# Substitutions in a minibinder against archaeal thioredoxin

Target, an archaeal thioredoxin: MIKEFDGDFEVIKRAKHALLWFSSPGCPPCKMIEPFMHELSERYKEVEFWEVDIEKYPRVAQTFEILNVPTLVYLKKGGEVDRQNLVRRKEEVEERLKKLLKV

Starting binder: MREGETIAETAERIMRRYRERGSLLPDDQRLLARIIKENADNDELMDEVERIVEPYVAKSNGEGLLRSFRLFREESRRLRRAQ

Computed backbone of the complex, before any changes:
Amino acid sequence: MIKEFDGDFEVIKRAKHALLWFSSPGCPPCKMIEPFMHELSERYKEVEFWEVDIEKYPRVAQTFEILNVPTLVYLKKGGEVDRQNLVRRKEEVEERLKKLLKV
Amino acid sequence: MREGETIAETAERIMRRYRERGSLLPDDQRLLARIIKENADNDELMDEVERIVEPYVAKSNGEGLLRSFRLFREESRRLRRAQ
């Protein structure tokens, strides 16, 4: 399942593996990927999926240097290890999720 | 930034690559973001950078990028003024 970011970043920093999905209202590319983002969140339960609205949380977007949505940021114990800009296919995300979970 | 390149020239180079690729590369996004963060108090320069960005995003799904740019710029300005 995808959790909606609510301002408490400490929970995300403690997660062994997390995926931050930066989005905004009225973002057609964000809506295009939504069905497979939900699918992947149910299949990769070891990864915490968080959706972050850059309009509600511009400080978080500023911290992660997000200028383009959708942007996916991959975290290990709160440390960024990878990111993707403008995702169009489920396979692009799944490849990165598998990489994130490798030792 | 490349040696001898101005901020405006850097923004132009990033945006030409954006047009060619259809997205900001991760390194380009980070560089442009850092330019905004470091110069957010300089309204004239940031207006110039925005003018460089605008034509590259106007024709496509770029309304979202321009909106995100403006949000990022305003938040960066707020943070610098709070220091």
């Amino acid at each position: 399942m995808i959790k909606e970011f609510d301002g408490d970043f400490e929970v995300i920093k403690r997660a062994k593996h997390a995926l931050l999905w930066f989005s905004s209202p009225g973002c057609p590319p964000c809506k295009m990927i939504e069905p497979f983002m939900h699918e992947l969140s149910e299949r990769y339960k070891e990864v915490e999926f968080w959706e972050v609205d850059i309009e509600k949380y511009p400080r978080v977007a500023q911290t992660f240097e997000i200028l383009n949505v959708p942007t996916l940021v991959y975290l290990k114990k709160g440390g960024e290890v990878d990111r993707q800009n403008l995702v169009r296919r489920k396979e692009e995300v799944e490849e990165r999720l598998k990489k994130l979970l490798k030792v | 930034m490349r040696e001898g390149e101005t901020i405006a020239e850097t923004a132009e180079r990033i945006m030409r690559r954006y047009r060619e690729r259809g997205s900001l590369l991760p390194d380009d996004q980070r560089l442009l973001a850092r330019i905004i963060k470091e110069n957010a108090d300089n309204d004239e320069l940031m207006d110039e950078v925005e003018r460089i960005v605008e034509p590259y995003v106007a024709k496509s799904n770029g309304e979202g990028l321009l909106r995100s740019f403006r949000l990022f710029r305003e938040e960066s300005r707020r943070l610098r003024r709070a220091q």

All structures and outcomes here are computed predictions, and none has been confirmed by experiment.

## Helices 2 and 4

The modeled variant is p.Pro26Leu/p.Gly64Gln, and it appears to enhance binding over the starting design. In binder helix 2, Pro26 touches only target Arg83, whereas the longer leucine also reaches Gln84 and Asn85. In helix 4, Gln64 adds packing against target Val69. Either addition could explain the gain, and both carry forward in the incumbent, the best design so far.

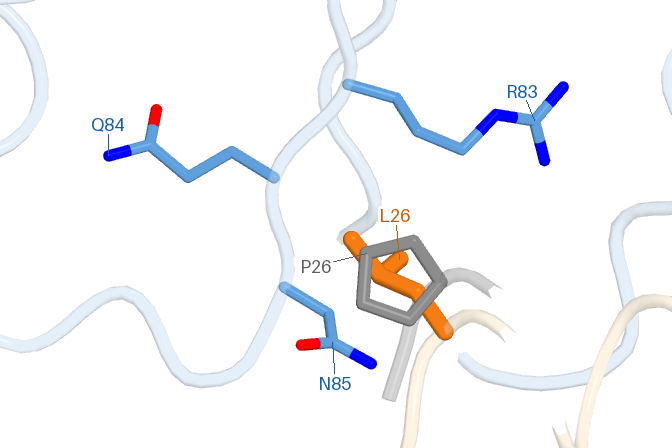
The p.Pro26Leu site, with the old side chain gray, the new one orange, and target Arg83, Gln84 and Asn85 blue. Here and below, any dashes link polar atoms that lie close in one sampled model; the text follows the consensus of the predictions, so the two can differ.

If the incumbent acquires p.Arg34Lys/p.Gln64Gly, the complex is predicted to be less stable. Lysine preserves the positive charge on helix 2 but not the salt bridge to target Glu65, and glycine gives up target Val69. Either loss may matter, and neither substitution is kept.

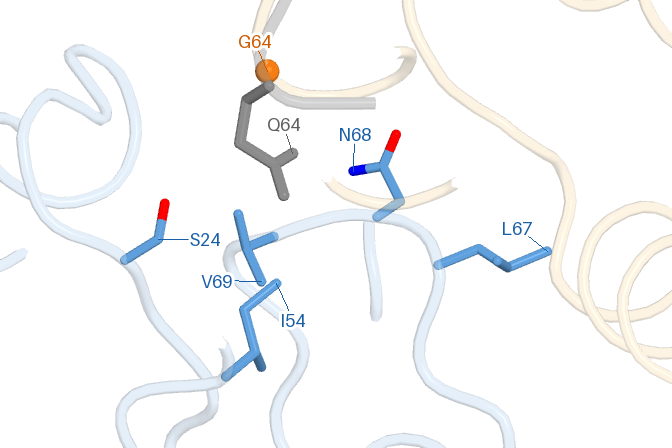
Substitution p.Gln64Gly near target Ser24, Asn68 and Val69.

Under p.Arg67Lys/p.Ser68Tyr, predicted affinity goes up. In helix 4, Lys67 retains the salt bridge to target Glu55. Tyr68 trades serine's hydrogen bond to the target Leu67 backbone for one to target Ser24, and extends its packing beyond Leu67 to Ser24, Ile54, Asn68 and Val69. An aromatic ring plausibly suits this partly hydrophobic patch, though its effect is not isolated. This variant becomes the incumbent.

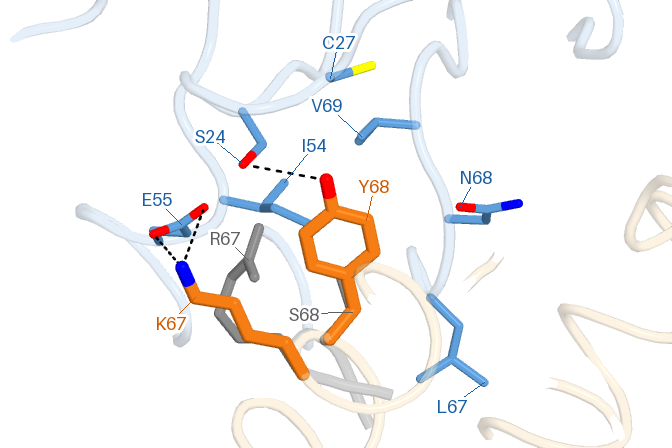
Substitutions p.Arg67Lys/p.Ser68Tyr with target Ser24, Ile54, Glu55 and Leu67.

Variant p.Leu25Gly/p.Ala33Gly has lower computed affinity than the incumbent. Binder loop position 25 only grazes the target either way. In helix 2, Ala33 rests against target Glu65 and Leu67, while glycine scarcely reaches Leu67. Lost packing or a more flexible backbone may be responsible.

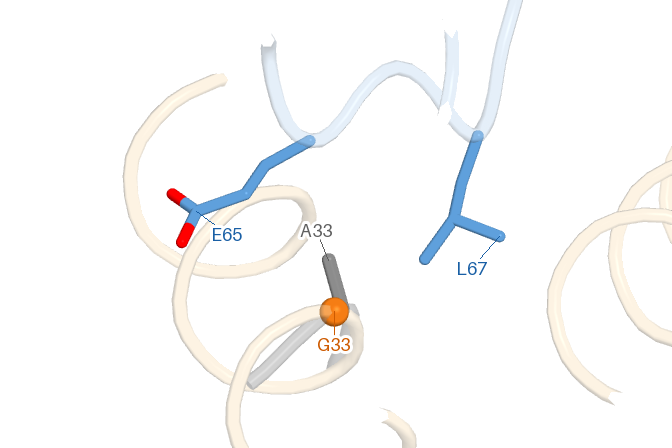
Substitution p.Ala33Gly beside target Glu65 and Leu67.

The modeled complex suggests that p.Gln29Phe/p.Tyr68Ser greatly loosens binding relative to the incumbent. In helix 2, phenylalanine cannot reproduce the hydrogen bonds from Gln29 to the backbone of target Leu67 and Asn68. Serine meanwhile loses target Ser24, Ile54 and Val69, and new contacts elsewhere apparently do not compensate.

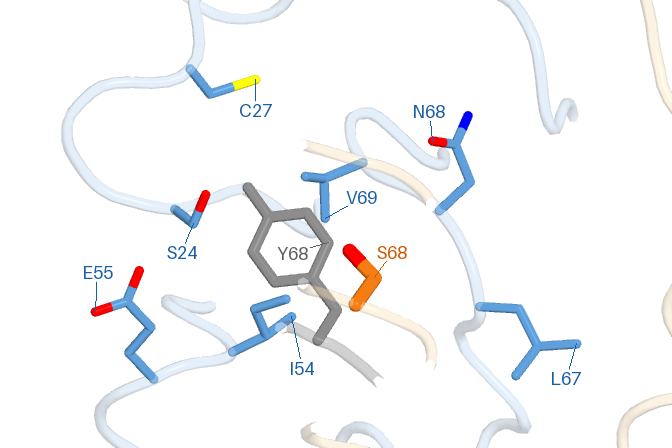
Substitution p.Tyr68Ser among target Ser24, Ile54, Leu67 and Val69.

With p.Gln64Thr/p.Glu75Leu in helix 4, the binder is expected to bind far less readily. The incumbent's Gln64 only brushes target Ser24, Gly26 and Glu55, and threonine makes no lasting contact. Leu75 meets target Pro58, Arg59 and Gln62 as glutamate does. Some packing by binder Leu65 and Phe72 disappears, but the contacts do not explain so large a drop.

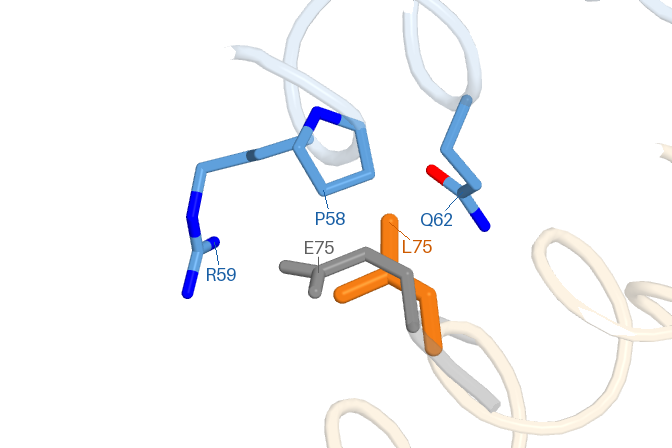
Substitution p.Glu75Leu facing target Pro58, Arg59 and Gln62.

## Around the target's Glu65–Val69 loop

Modeled here is p.Leu26Ala/p.Gln29Asn, which appears to impair binding. Binder Ala26 keeps target Asn85 but loses Arg83. Binder Asn29 preserves the hydrogen bonds to the target backbone yet no longer reaches target Ile66. Side-chain length may therefore matter at one or both positions.

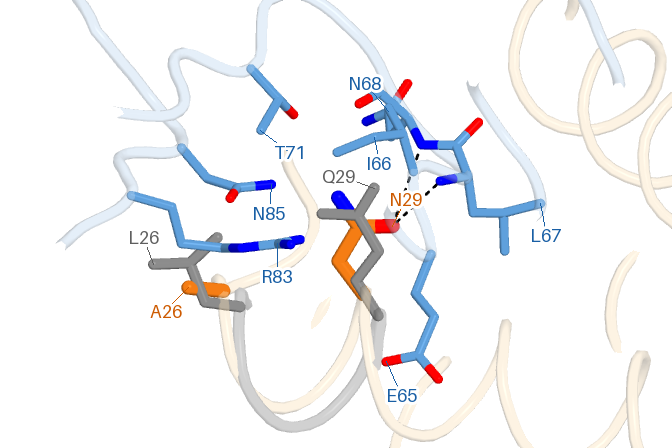
Substitutions p.Leu26Ala/p.Gln29Asn with target Ile66, Leu67, Arg83 and Asn85.

Assuming the binder acquires p.Gln29Glu/p.Tyr68Ser, the predicted complex is less stable. Glu29 still hydrogen-bonds to the target backbone but loses target Ile66, and Ser68 contacts only target Leu67. The penalty is milder than when the same serine accompanies Phe29, suggesting that binder position 29 prefers a hydrogen-bonding side chain.

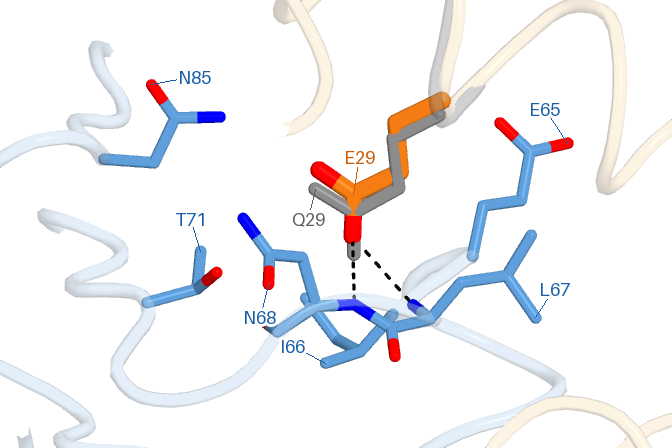
Substitution p.Gln29Glu beside target Ile66, Leu67 and Asn68.

Under p.Leu24His/p.Phe72Lys, computed affinity falls sharply. In the incumbent, loop residue Leu24 makes a backbone hydrogen bond to target Asn85, and Phe72 in helix 4 covers target Ala61, Gln62, Glu65, Ile66 and Leu67. The variant cannot be placed reliably, so its contacts are unknown. Burying a charge on that patch is one possible cause.

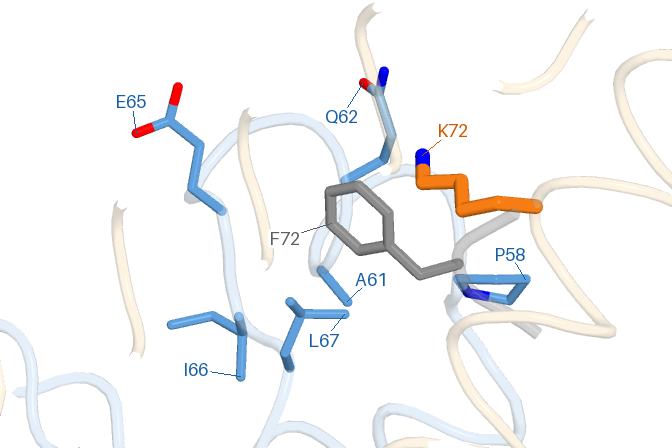
Substitution p.Phe72Lys, laid onto the incumbent's pose, near target Ala61, Gln62 and Leu67.

Variant p.Arg30Gln/p.Glu75Ile has predicted affinity similar to that of the incumbent, which stays. In helix 2, Gln30 loses salt bridges to target Glu65 and Glu80 but also removes a like charge beside target Arg83, effects that may cancel. Ile75 keeps glutamate's packing partners, so a charge at binder position 75 seems dispensable, at least in this pairing.

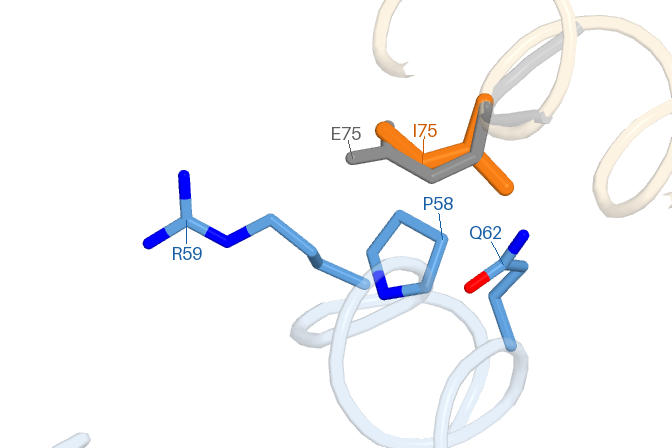
Substitution p.Glu75Ile facing target Pro58, Arg59 and Gln62.

The modeled complex indicates that p.Arg2Pro/p.Phe72Gln loosens binding considerably. Binder position 2, in a loop, has no persistent target contact either way. Gln72 retains only target Leu67 from phenylalanine's broad footprint, and binder Ala33 loses that same leucine. The polar replacement at 72 is the likelier cause, though proline could act indirectly.

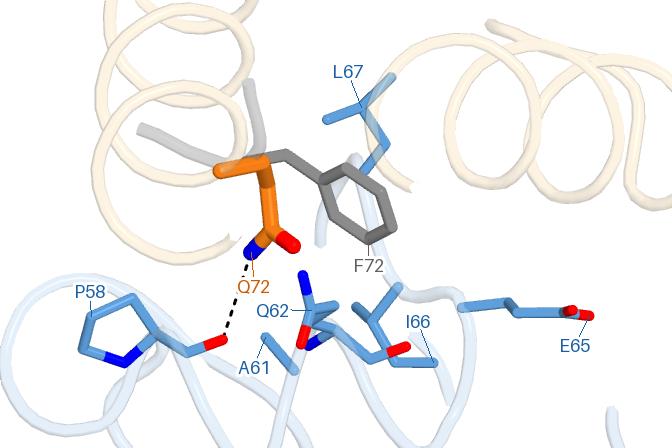
Substitution p.Phe72Gln near target Ala61, Gln62, Ile66 and Leu67.

Carrying p.Leu25Pro/p.Tyr68Ala, the binder is predicted to bind much less readily. Binder position 25 remains peripheral, while Ala68 touches only target Leu67 and cannot hydrogen-bond to target Ser24. The result agrees with the serine variants in favoring tyrosine, although each includes a second substitution.

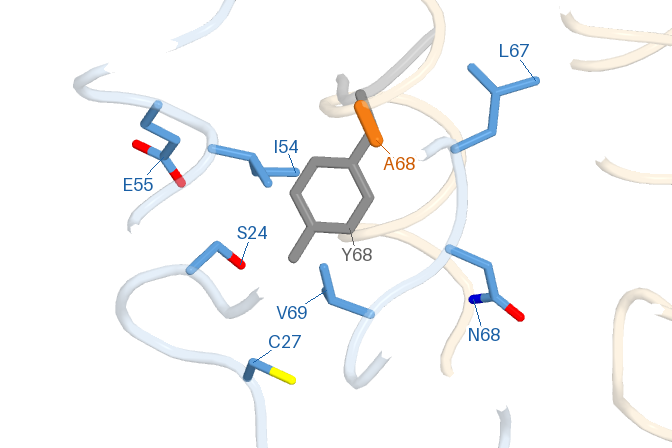
Substitution p.Tyr68Ala among target Ser24, Ile54, Leu67 and Val69.

In this case the modeled variant is p.Arg30Pro/p.Arg34Gln, and it appears to weaken binding. The binder arginines both form salt bridges with target Glu65, and Arg30 also with target Glu80; their replacements merely graze Glu65. Proline may additionally distort helix 2.

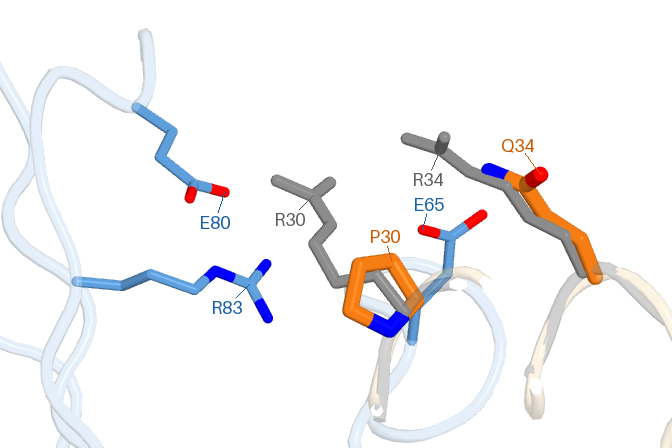
Substitutions p.Arg30Pro/p.Arg34Gln with target Glu65, Glu80 and Arg83.

## The binder loop and the surface around target Gln62

If the binder takes on p.Leu25Ile/p.Phe72Val, the complex is expected to be about as stable as before, and the incumbent stays. Binder Ile25 remains at the rim, and Val72 keeps only target Gln62 and Leu67. Set beside the lysine and glutamine variants, this suggests that hydrophobic character matters more than size at position 72.

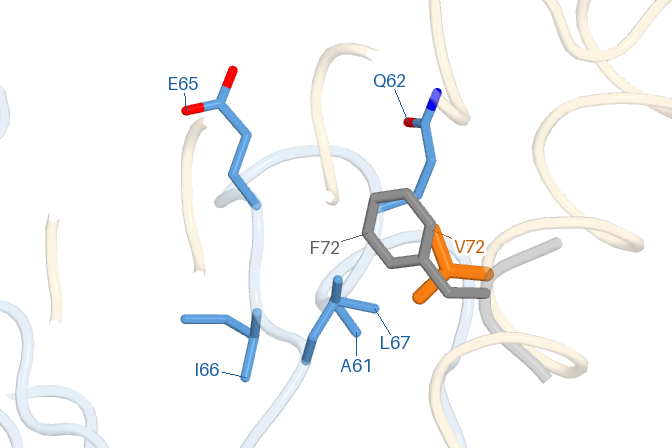
Substitution p.Phe72Val beside target Ala61, Gln62 and Leu67.

Under p.Leu24Ser/p.Ser76Arg, predicted affinity drops steeply. The binder loop loses its backbone hydrogen bond to target Asn85, and Arg76 in helix 4 replaces a hydrogen bond to target Gln62 with packing alone. Binder Gln29 also loses target Ile66 and Leu67, suggesting a disturbance that spreads beyond the substituted sites.

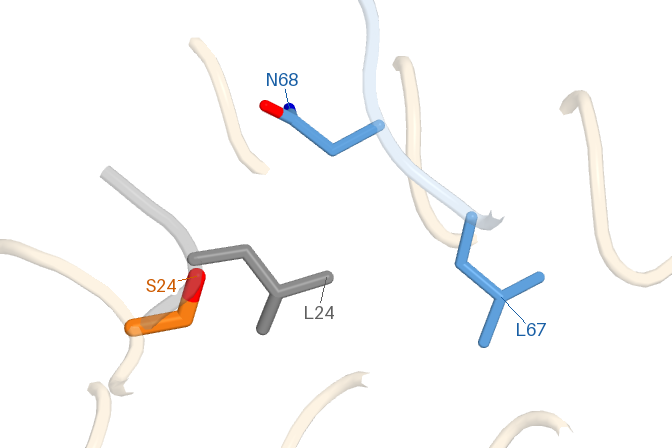
Substitution p.Leu24Ser with target Leu67 and Asn68.

Modeling suggests that p.Gln64Met/p.Ser76Met greatly loosens binding versus the incumbent. Binder position 64 stays marginal, while Met76 lies against target Gln62 without serine's hydrogen bond. Binder Lys37 also stops packing against that glutamine. As with Arg76, a bulky residue may fit poorly, but neither variant isolates it.

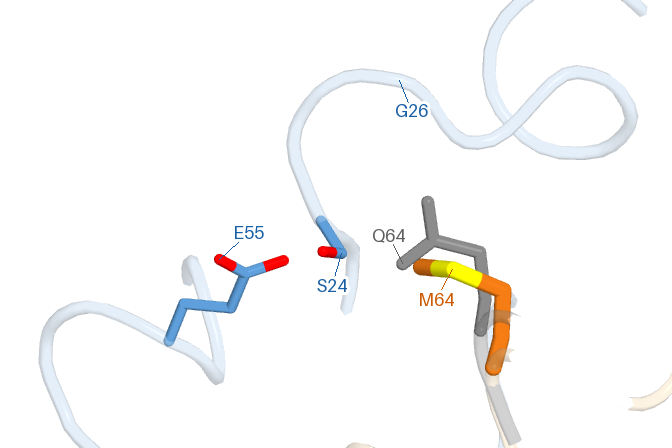
Substitution p.Gln64Met near target Ser24, Gly26 and Glu55.

## The interface as a whole

The best design is p.Pro26Leu/p.Gly64Gln/p.Arg67Lys/p.Ser68Tyr. Its interface is modeled with confidence, and its predicted binding is far better than that of the starting design.

Final binder: MREGETIAETAERIMRRYRERGSLLLDDQRLLARIIKENADNDELMDEVERIVEPYVAKSNGEQLLKYFRLFREESRRLRRAQ

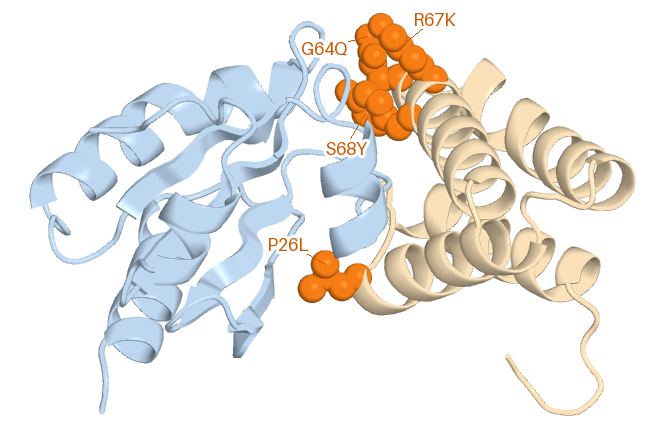
The final complex, with the target pale blue, the binder pale orange, and side chains that differ from the start as orange spheres.

The predictions favor a binder that surrounds target Leu67 with nonpolar surface, supplied here by Leu32, Ala33, Ile36, Tyr68 and Phe72. On the binder, they favor tyrosine at 68 to reach target Ser24 and Ile54, a hydrophobic residue at 72, and glutamine at 29 to hydrogen-bond to the target's loop backbone. Around that core, they favor leucine at 26, a small hydrogen-bonding residue at 76, arginine at 34 opposite target Glu65, and a loop that keeps its hydrogen bond to target Asn85.

They disfavor polar or charged residues at binder position 72, small ones at 68, an aromatic ring at 29, bulk at 76, and new glycine or proline within helix 2. Because every variant pairs two substitutions, these single-position preferences remain inferences.